User: The target is a TerB family tellurite resistance protein from a Myxococcales bacterium.

Target sequence: MTDATQSSGGLTPEVIDVFARGLYHLANVDGIDAREERLIQEFLEETGSDLTLEALKGSAFSPVEAAMVLETSHIRRVFVKAAVAMVRADGVYSDAERHAIGELADAFDMSNAEFGDIEQEAARVSLD

Starting nanobody, numbered sequentially: EVQLVESGGGLVQAGGSLRLSCVASGIDSSLAGAAWYRQPPGNERDWVATILWIVTDYADSVKGRFTVSRDNAKNTLYLQMNSLEPEDTATYYCWDNLKQIWGQGTLVTVSS

Backbone model:
């Protein structure tokens, strides 16, 4: 059994897999667009993942599974912030997207105040 | 083999600034998911800042004062530390989340 408190939640293949599946399914809430697909492809390349967008399209995602795999508060924050930043890529952050990401934040035991702070921080991310 | 080497530590007076660097070298070196941690004297290693893909995040104690950044062309992670306080005194470590490896650390001492 790996002691997550000592490792601070590394980017294992299991974590990368959950991250990638989550990003895809959150982006696809209103139908994924080309910019979101490109951003997810960049994530797969930077993390050295063998996953493809085709595999992600056929995959499932669960906030509960994400909470079981992403055990530390800081990786959970990073994931939620990344998800918000990504879905805002076209300048629109829909109620459906916010709701889906909010369910993830709930599974991570984030308060509404913390989620709101993350949303404000994510709005400042440059995707150039 | 990937190695992480931190530099830029030293002695600085309260209110001062330092910039730490972490250079990743070796085959397949990458800083796509990287972080700074610090270990104050006699204490455990604490998370400071993370850069992952398109986002950064910070511990509350350093937010607004510290900035993490990355230069992919140089395989280098930076930590800009402004408005330093005595409680920022620690050995600062670079952490590669993908390889799960630590650098050797660089000591920062902030005098009052």
């Amino acid at each position: 059994m790996t002691d997550a408190t000592q490792s601070s939640g590394g980017l294992t293949p299991e974590v990368i897999d959950v991250f990638a599946r989550g990003l895809y399914h959150l982006a696809n809430v209103d139908g994924i667009d080309a910019r979101e697909e490109r951003l997810i492809q960049e994530f797969l390349e930077e993390t050295g993942s063998d996953l493809t967008l085709e595999a992600l399209k056929g995959s499932a995602f669960s906030p509960v599974e994400a909470a079981m795999v992403l055990e530390t508060s800081h990786i959970r924050r990073v994931f939620v912030k990344a998800a918000v930043a990504m879905v805002r890529a076209d300048g629109v952050y829909s109620d459906a997207e916010r709701h889906a990401i909010g369910e993830l934040a709930d599974a991570f035991d984030m308060s509404n105040a913390e989620f709101g702070d993350i949303e404000q921080e994510a709005a400042r991310v440059s995707l150039d | 083999e990937v190695q992480l080497v931190e530099s830029g530590g030293g002695l600085v007076q309260a209110g001062g600034s330092l910039r730490l660097s972490c250079v990743a070298s070796g085959i397949d070196s990458s800083l796509a998911g990287a972080a700074w941690y610090r270990q104050p004297p006699g204490n455990e290693r604490d998370w400071v800042a993370t850069i992952l893909w398109i986002v950064t995040d910070y511990a509350d104690s350093v937010k607004g004062r510290f900035t993490v950044s990355r230069d992919n062309a140089k395989n280098t992670l930076y930590l800009q530390m402004n408005s330093l306080e005595p409680e920022d005194t620690a050995t600062y470590y670079c952490w590669d989340n993908l390889k799960q490896i630590w650098g050797q650390g660089t000591l920062v001492t902030v005098s009052s």

Model: All structures and binding outcomes here are computed, with no affinity measurements behind them.

User: What do binder edits L52P, W53Q, V55A and N97E do? In CDR2, L52 touches target L11, F19 and V78, W53 lies against L23, L39, F43, A82 and M86, and V55 meets K81 and A82. In CDR3, N97 makes a backbone hydrogen bond with target L11.

Model: Predicted binding is much weaker. The pose shifts, Q53 moves to target E46, S126 and L127, and E97 only grazes L11. Lost hydrophobic contact is a plausible cause, though no edit is isolated.

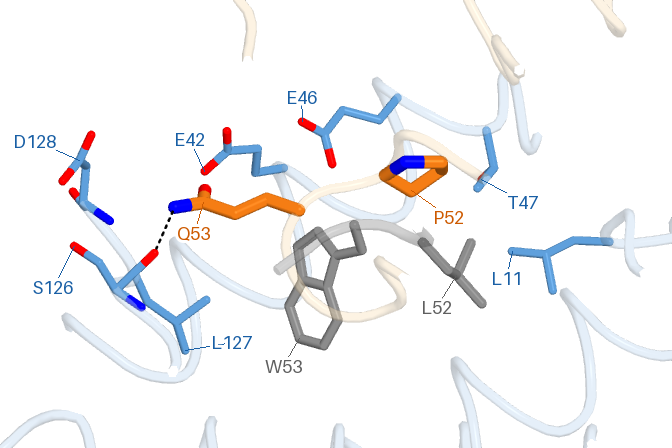
W53Q and L52P near target L11, E46, T47 and L127, with old side chains gray, new ones orange and target residues blue. Dashes in these pictures mark polar contacts in a single prediction; the text follows the consensus of the predictions, so the two can differ.

User: What about L52G, W53R, I54F and N97D? The additional position, I54, touches target A85 and L127.

Model: The calculation strongly disfavors this design. It finds no reliable pose, so contacts cannot explain the result, although arginine seems ill suited to W53's hydrophobic surroundings.

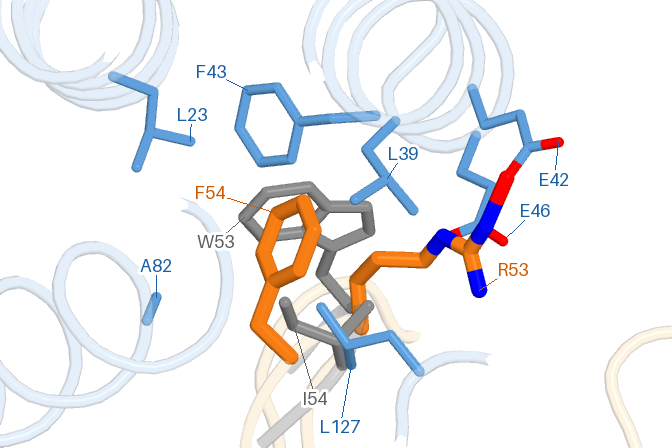
W53R and I54F near target L23, L39, F43 and L127.

User: And S30N? This CDR1 serine just brushes target E46.

Model: Predicted affinity is essentially unchanged. N30 hydrogen-bonds to the backbone of E46, apparently to little effect. The starting design remains the running best.

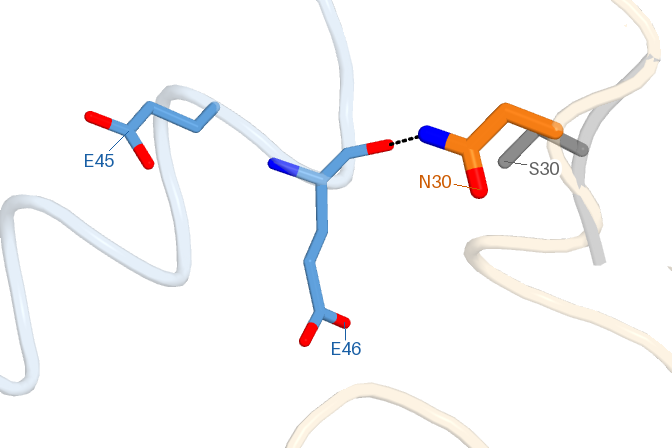
S30N beside target E45 and E46.

User: How do I54Y and D57N fare? I54 meets target A85 and L127, while D57 in CDR2 forms salt bridges with R77 and K81.

Model: They are expected to hurt. Y54 hydrogen-bonds to target E42 and N57 to the backbone of H74, but neutral asparagine gives up both salt bridges, and binder W53 loses L23. Either loss could contribute.

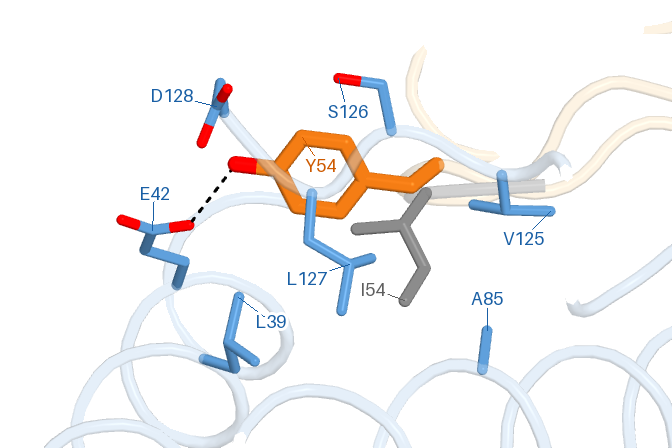
I54Y near target E42, L127 and D128.

User: What does T56D do? T56 hydrogen-bonds to target K81 through its own backbone.

Model: The calculation is indifferent to it. D56 keeps that bond, which does not depend on the side chain, and adds no salt bridge.

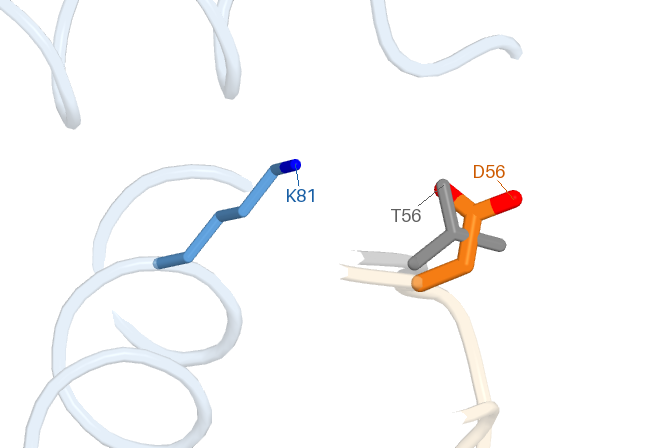
T56D beside target K81.

User: And L52W, where leucine touches target L11, F19 and V78?

Model: Predicted affinity decreases. Tryptophan keeps those partners and adds F43, so the contacts do not explain the drop. The ring may be too bulky here.

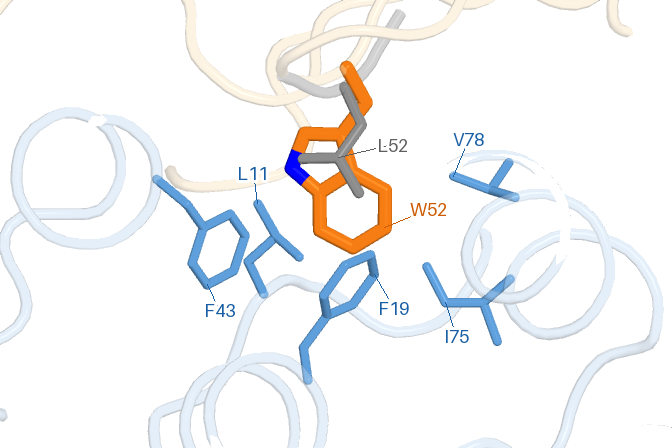
L52W among target L11, F19, F43 and V78.

User: What about D57E, at the aspartate paired with target R77 and K81?

Model: Predicted binding stays about level. The longer glutamate rests against R77 and V78 and keeps both salt bridges, while still lying near the like-charged E121. Either acid seems to serve.

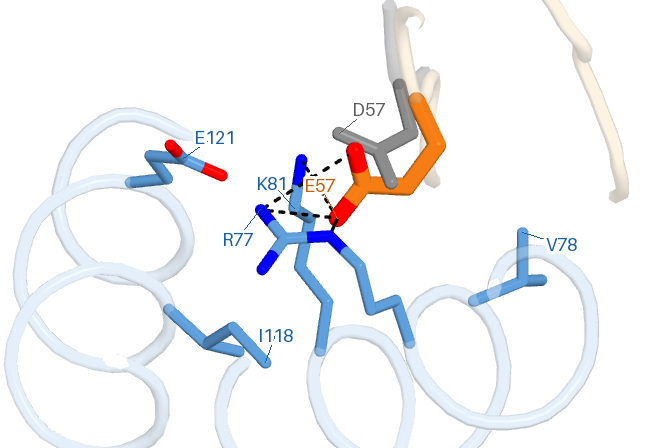
D57E near target R77, V78, K81 and E121.

User: Suppose D57E comes with D28G, A32F and L52I. In CDR1, D28 has no stable partner and A32 touches target E46, while L52 meets L11, F19 and V78.

Model: This combination is favored by the calculation and becomes the running best. F32 spreads across target F43, E46 and T47, I52 keeps L11 and V78, and G28 stays free. The ring plausibly covers surface that alanine cannot reach. D57E alone is neutral, but the other edits cannot be separated.

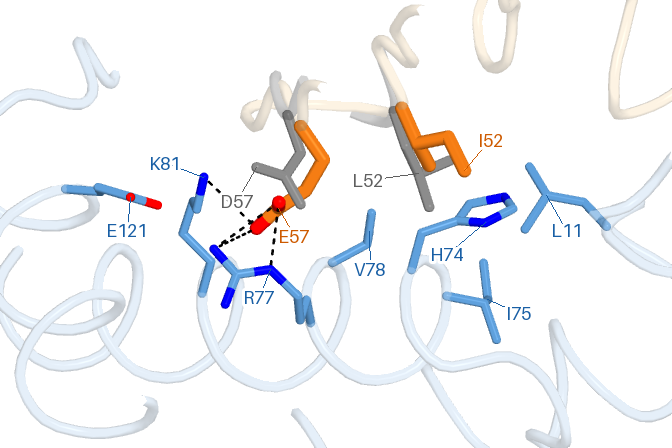
D57E and L52I near target L11, R77, V78 and K81.

User: From there, what do V55T and L98Q do? V55 now touches target V78, K81 and A82, and L98 in CDR3 touches L11 and T47.

Model: Predicted binding is weaker. T55 loses V78, while Q98 adds I16 and a hydrogen bond to the backbone of T47. Both edits put polar groups against largely nonpolar surface, which may cost more than the bond returns.

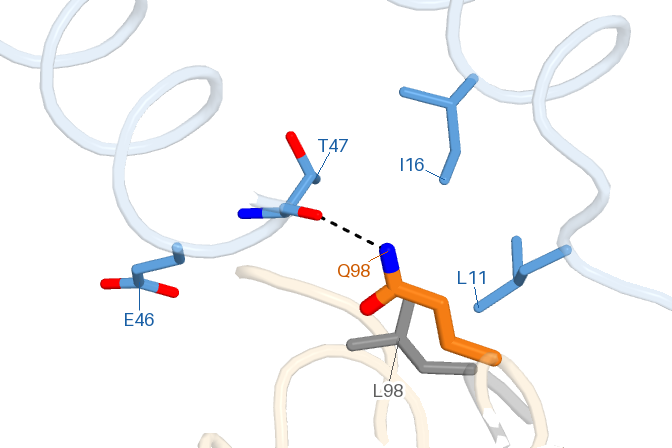
L98Q near target L11, I16 and T47.

User: How about S30K, F32V, I54W and W95S? S30 skims target E46, F32 covers F43, E46 and T47, I54 meets V125 and L127, and W95 in CDR3 touches target S7.

Model: Predicted affinity decreases sharply. The pose moves, V32 loses F43, S95 has no lasting contact, and binder N97 loses its backbone bond to L11. W54 gains A82 and A85, but removing two aromatic side chains may outweigh that.

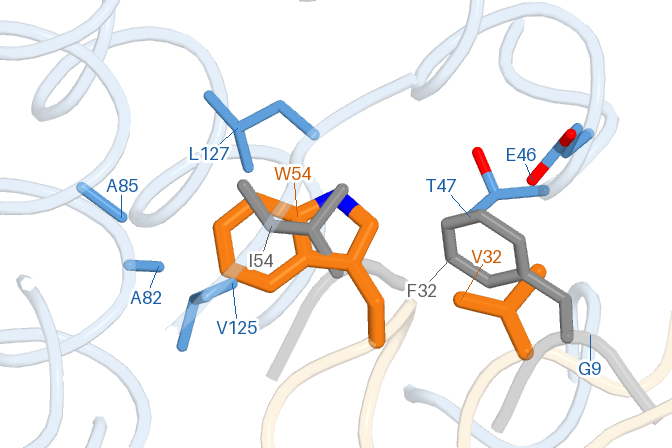
F32V and I54W near target E46, T47, A85 and L127.

User: And L98G alone, at the leucine against target L11 and T47?

Model: It is expected to hurt badly. Glycine holds no steady contact with the target. Because this edit stands alone, it suggests that leucine's packing matters greatly, though a looser loop could also contribute.

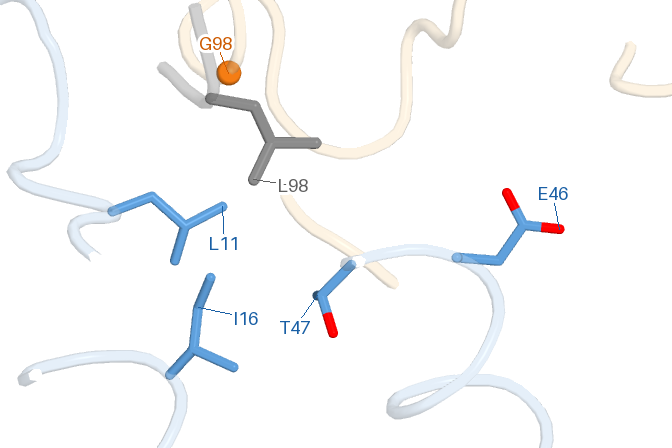
L98G near target L11, I16 and T47.

User: What about F32E, T50V, I54V and E57R? F32 covers target F43, E46 and T47, T50 grazes H74 and V78, I54 meets V125 and L127, and E57 pairs with R77 and K81.

Model: The design is heavily disfavored by the calculation, which cannot place it with confidence. Repulsion is one possible reason: in the earlier pose, E32 would face target E46, and R57 would face R77 and K81.

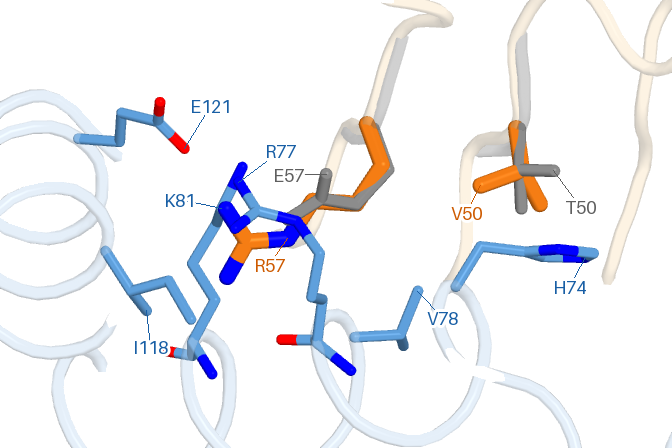
E57R and T50V laid onto the earlier design's pose, near target H74, R77, V78 and K81.

User: What does N97Y do? N97 rests against target L11, and their backbones share a hydrogen bond.

Model: Predicted affinity increases, so Y97 joins the running best. Tyrosine keeps the backbone bond, lies against target G9, L11 and I75, and hydrogen-bonds to H74. Its ring probably helps by bridging the target's N-terminal stretch and the helix carrying H74.

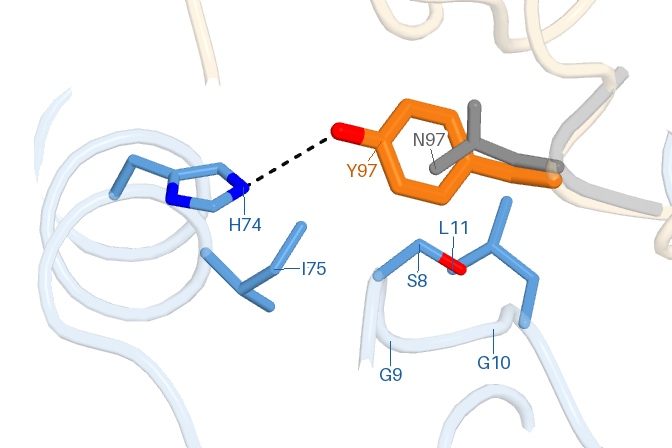
N97Y among target G9, L11, H74 and I75.

User: And T50E with W53H? T50 lightly touches target H74 and V78, while W53 now contacts L23, L39, F43 and A82.

Model: The pair is expected to hurt. E50 gains a hydrogen bond to H74 while binder Y97 loses its own, and H53 retains only F43. The smaller, more polar ring likely fills the hydrophobic patch less well, though E50 may share the cost.

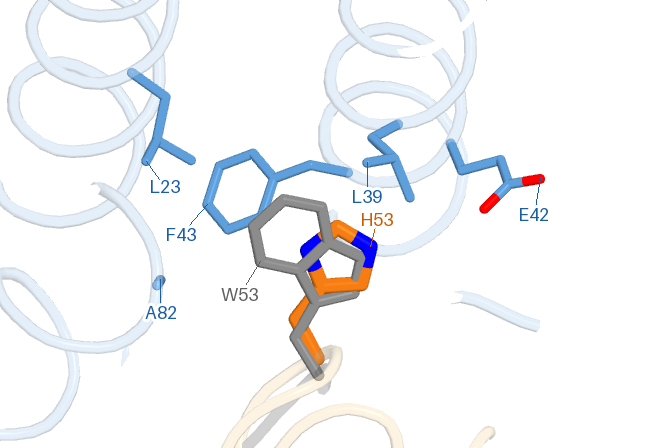
W53H near target L23, L39, F43 and A82.

User: What about G33A and I54D? G33 in CDR1 has no regular partner, and I54 touches target V125 and L127.

Model: Predicted binding is stronger, and both edits enter the running best. A33 just reaches target L11, D54 only skims V125 through L127, and binder W53 gains L127. These light contacts explain little. Alanine may steady the loop, or aspartate may suit an exposed edge.

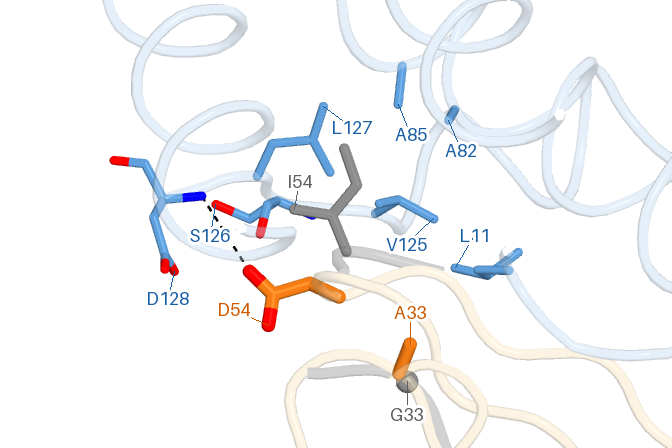
I54D and G33A near target L11, V125, S126 and L127.

User: How does Y97T compare? Y97 touches target G9, G10, L11 and I75, with hydrogen bonds to H74 and the L11 backbone.

Model: The calculation disfavors it. Threonine sits against target L11, T12 and P13, losing I75 and both hydrogen bonds. It seems too short to span the gap that tyrosine fills.

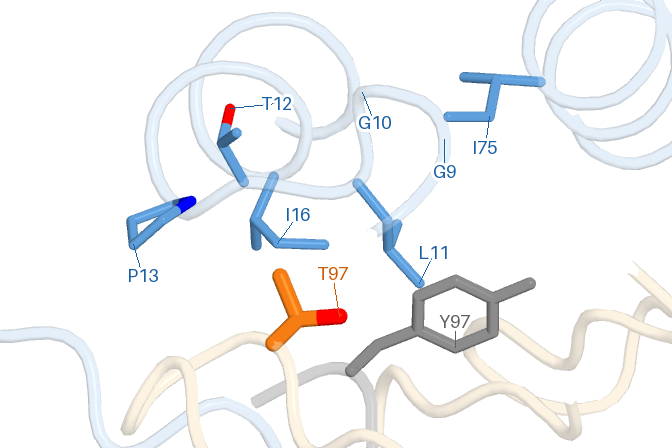
Y97T near target L11, T12, P13 and I75.

User: And W53D with Y97E? W53 lies against target L23, L39, F43 and L127, and Y97 links G9 through L11 with H74 and I75.

Model: Predicted affinity decreases steeply. D53 is left grazing L127, and E97 keeps only the backbone bond to L11. Acids probably cannot replace the nonpolar surface of these two rings.

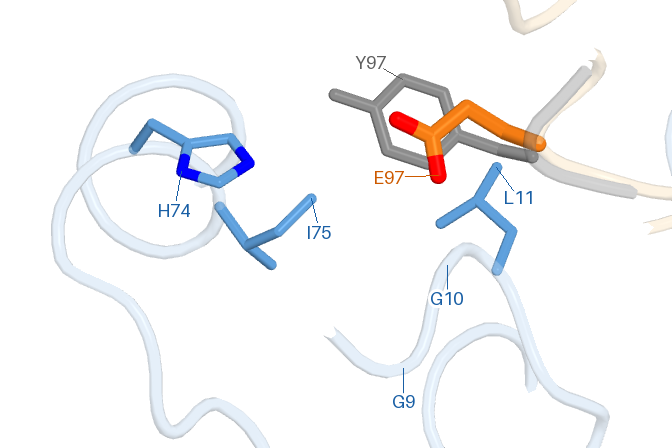
Y97E near target G9, L11, H74 and I75.

User: What about W53G and E57D? W53 has those same hydrophobic partners, and E57 touches target V78 and pairs with R77 and K81.

Model: Predicted binding is weaker. G53 has no persistent contact, while D57 loses V78 but keeps both salt bridges. Since the two acids perform alike in the starting design, the missing tryptophan is the likelier cause.

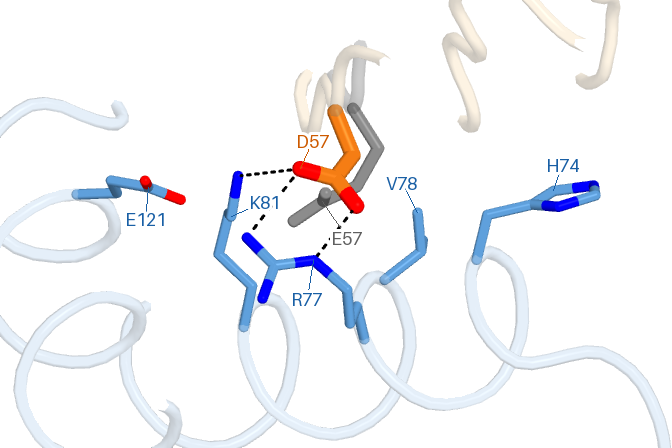
E57D near target R77, V78 and K81.

User: What do F32M, D54S, E57P and Y97D do? F32 covers target F43, E46 and T47, D54 skims V125 through L127, E57 pairs with R77 and K81, and Y97 spans L11 to H74.

Model: They are expected to hurt greatly. The binder adopts a different pose, with M32 on target L11, S54 bonded to E42, P57 near E121, and D97 taking over R77 and K81. Losing several anchors together probably undoes the earlier arrangement.

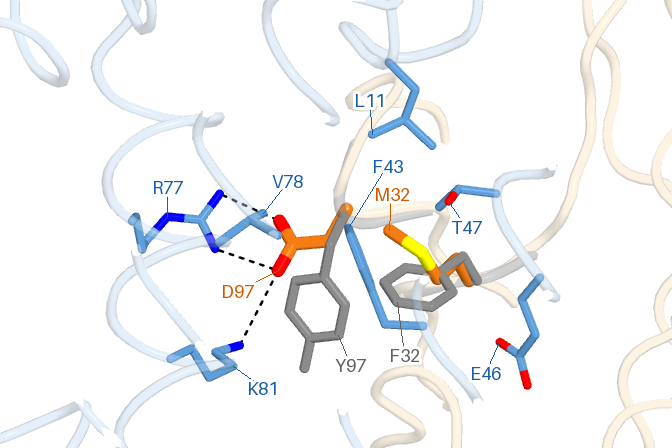
Y97D and F32M, with the old binder laid onto the new pose, near target L11, F43, R77 and K81.

User: Which design is best overall?

Model: The one carrying D28G, A32F, G33A, L52I, I54D, D57E and N97Y. Its modelled interface is confident, and its predicted binding is much stronger than the starting design's.

Final sequence: EVQLVESGGGLVQAGGSLRLSCVASGIGSSLFAAAWYRQPPGNERDWVATIIWDVTEYADSVKGRFTVSRDNAKNTLYLQMNSLEPEDTATYYCWDYLKQIWGQGTLVTVSS

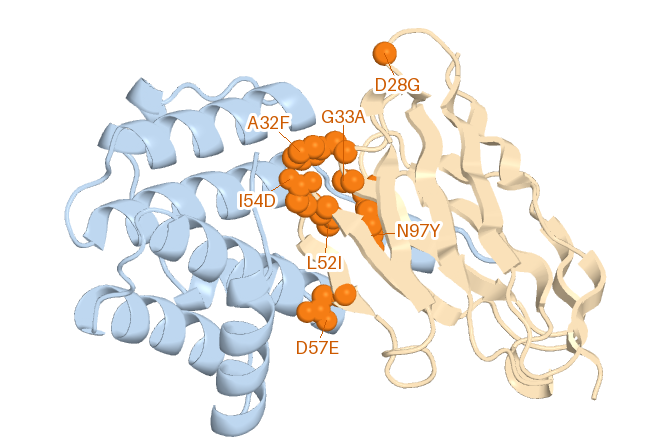
The final complex, with the target pale blue, the binder pale orange and side chains that differ from the start as orange spheres.

User: What does this target want from a binder?

Model: The predictions favor hydrophobic coverage with one well-placed acid. Single edits give the clearest support to binder Y97, reaching target L11, H74 and I75, and L98, against L11 and T47. Combined edits point to W53 on target L23, L39, F43 and L127, and F32 on F43, E46 and T47. Modest aliphatic side chains suit binder positions 52 and 55, near target V78, while glutamate or aspartate at 57 pairs with R77 and K81. Binder positions 30 and 56 tolerate the swaps tried, and 54 need not be hydrophobic.

The calculation disfavors tryptophan at 52, threonine at 97 and glycine at 98, along with designs that replace the rings at 32 or 53 or remove the acid at 57. An extra hydrogen bond appears to be a poor trade for hydrophobic packing.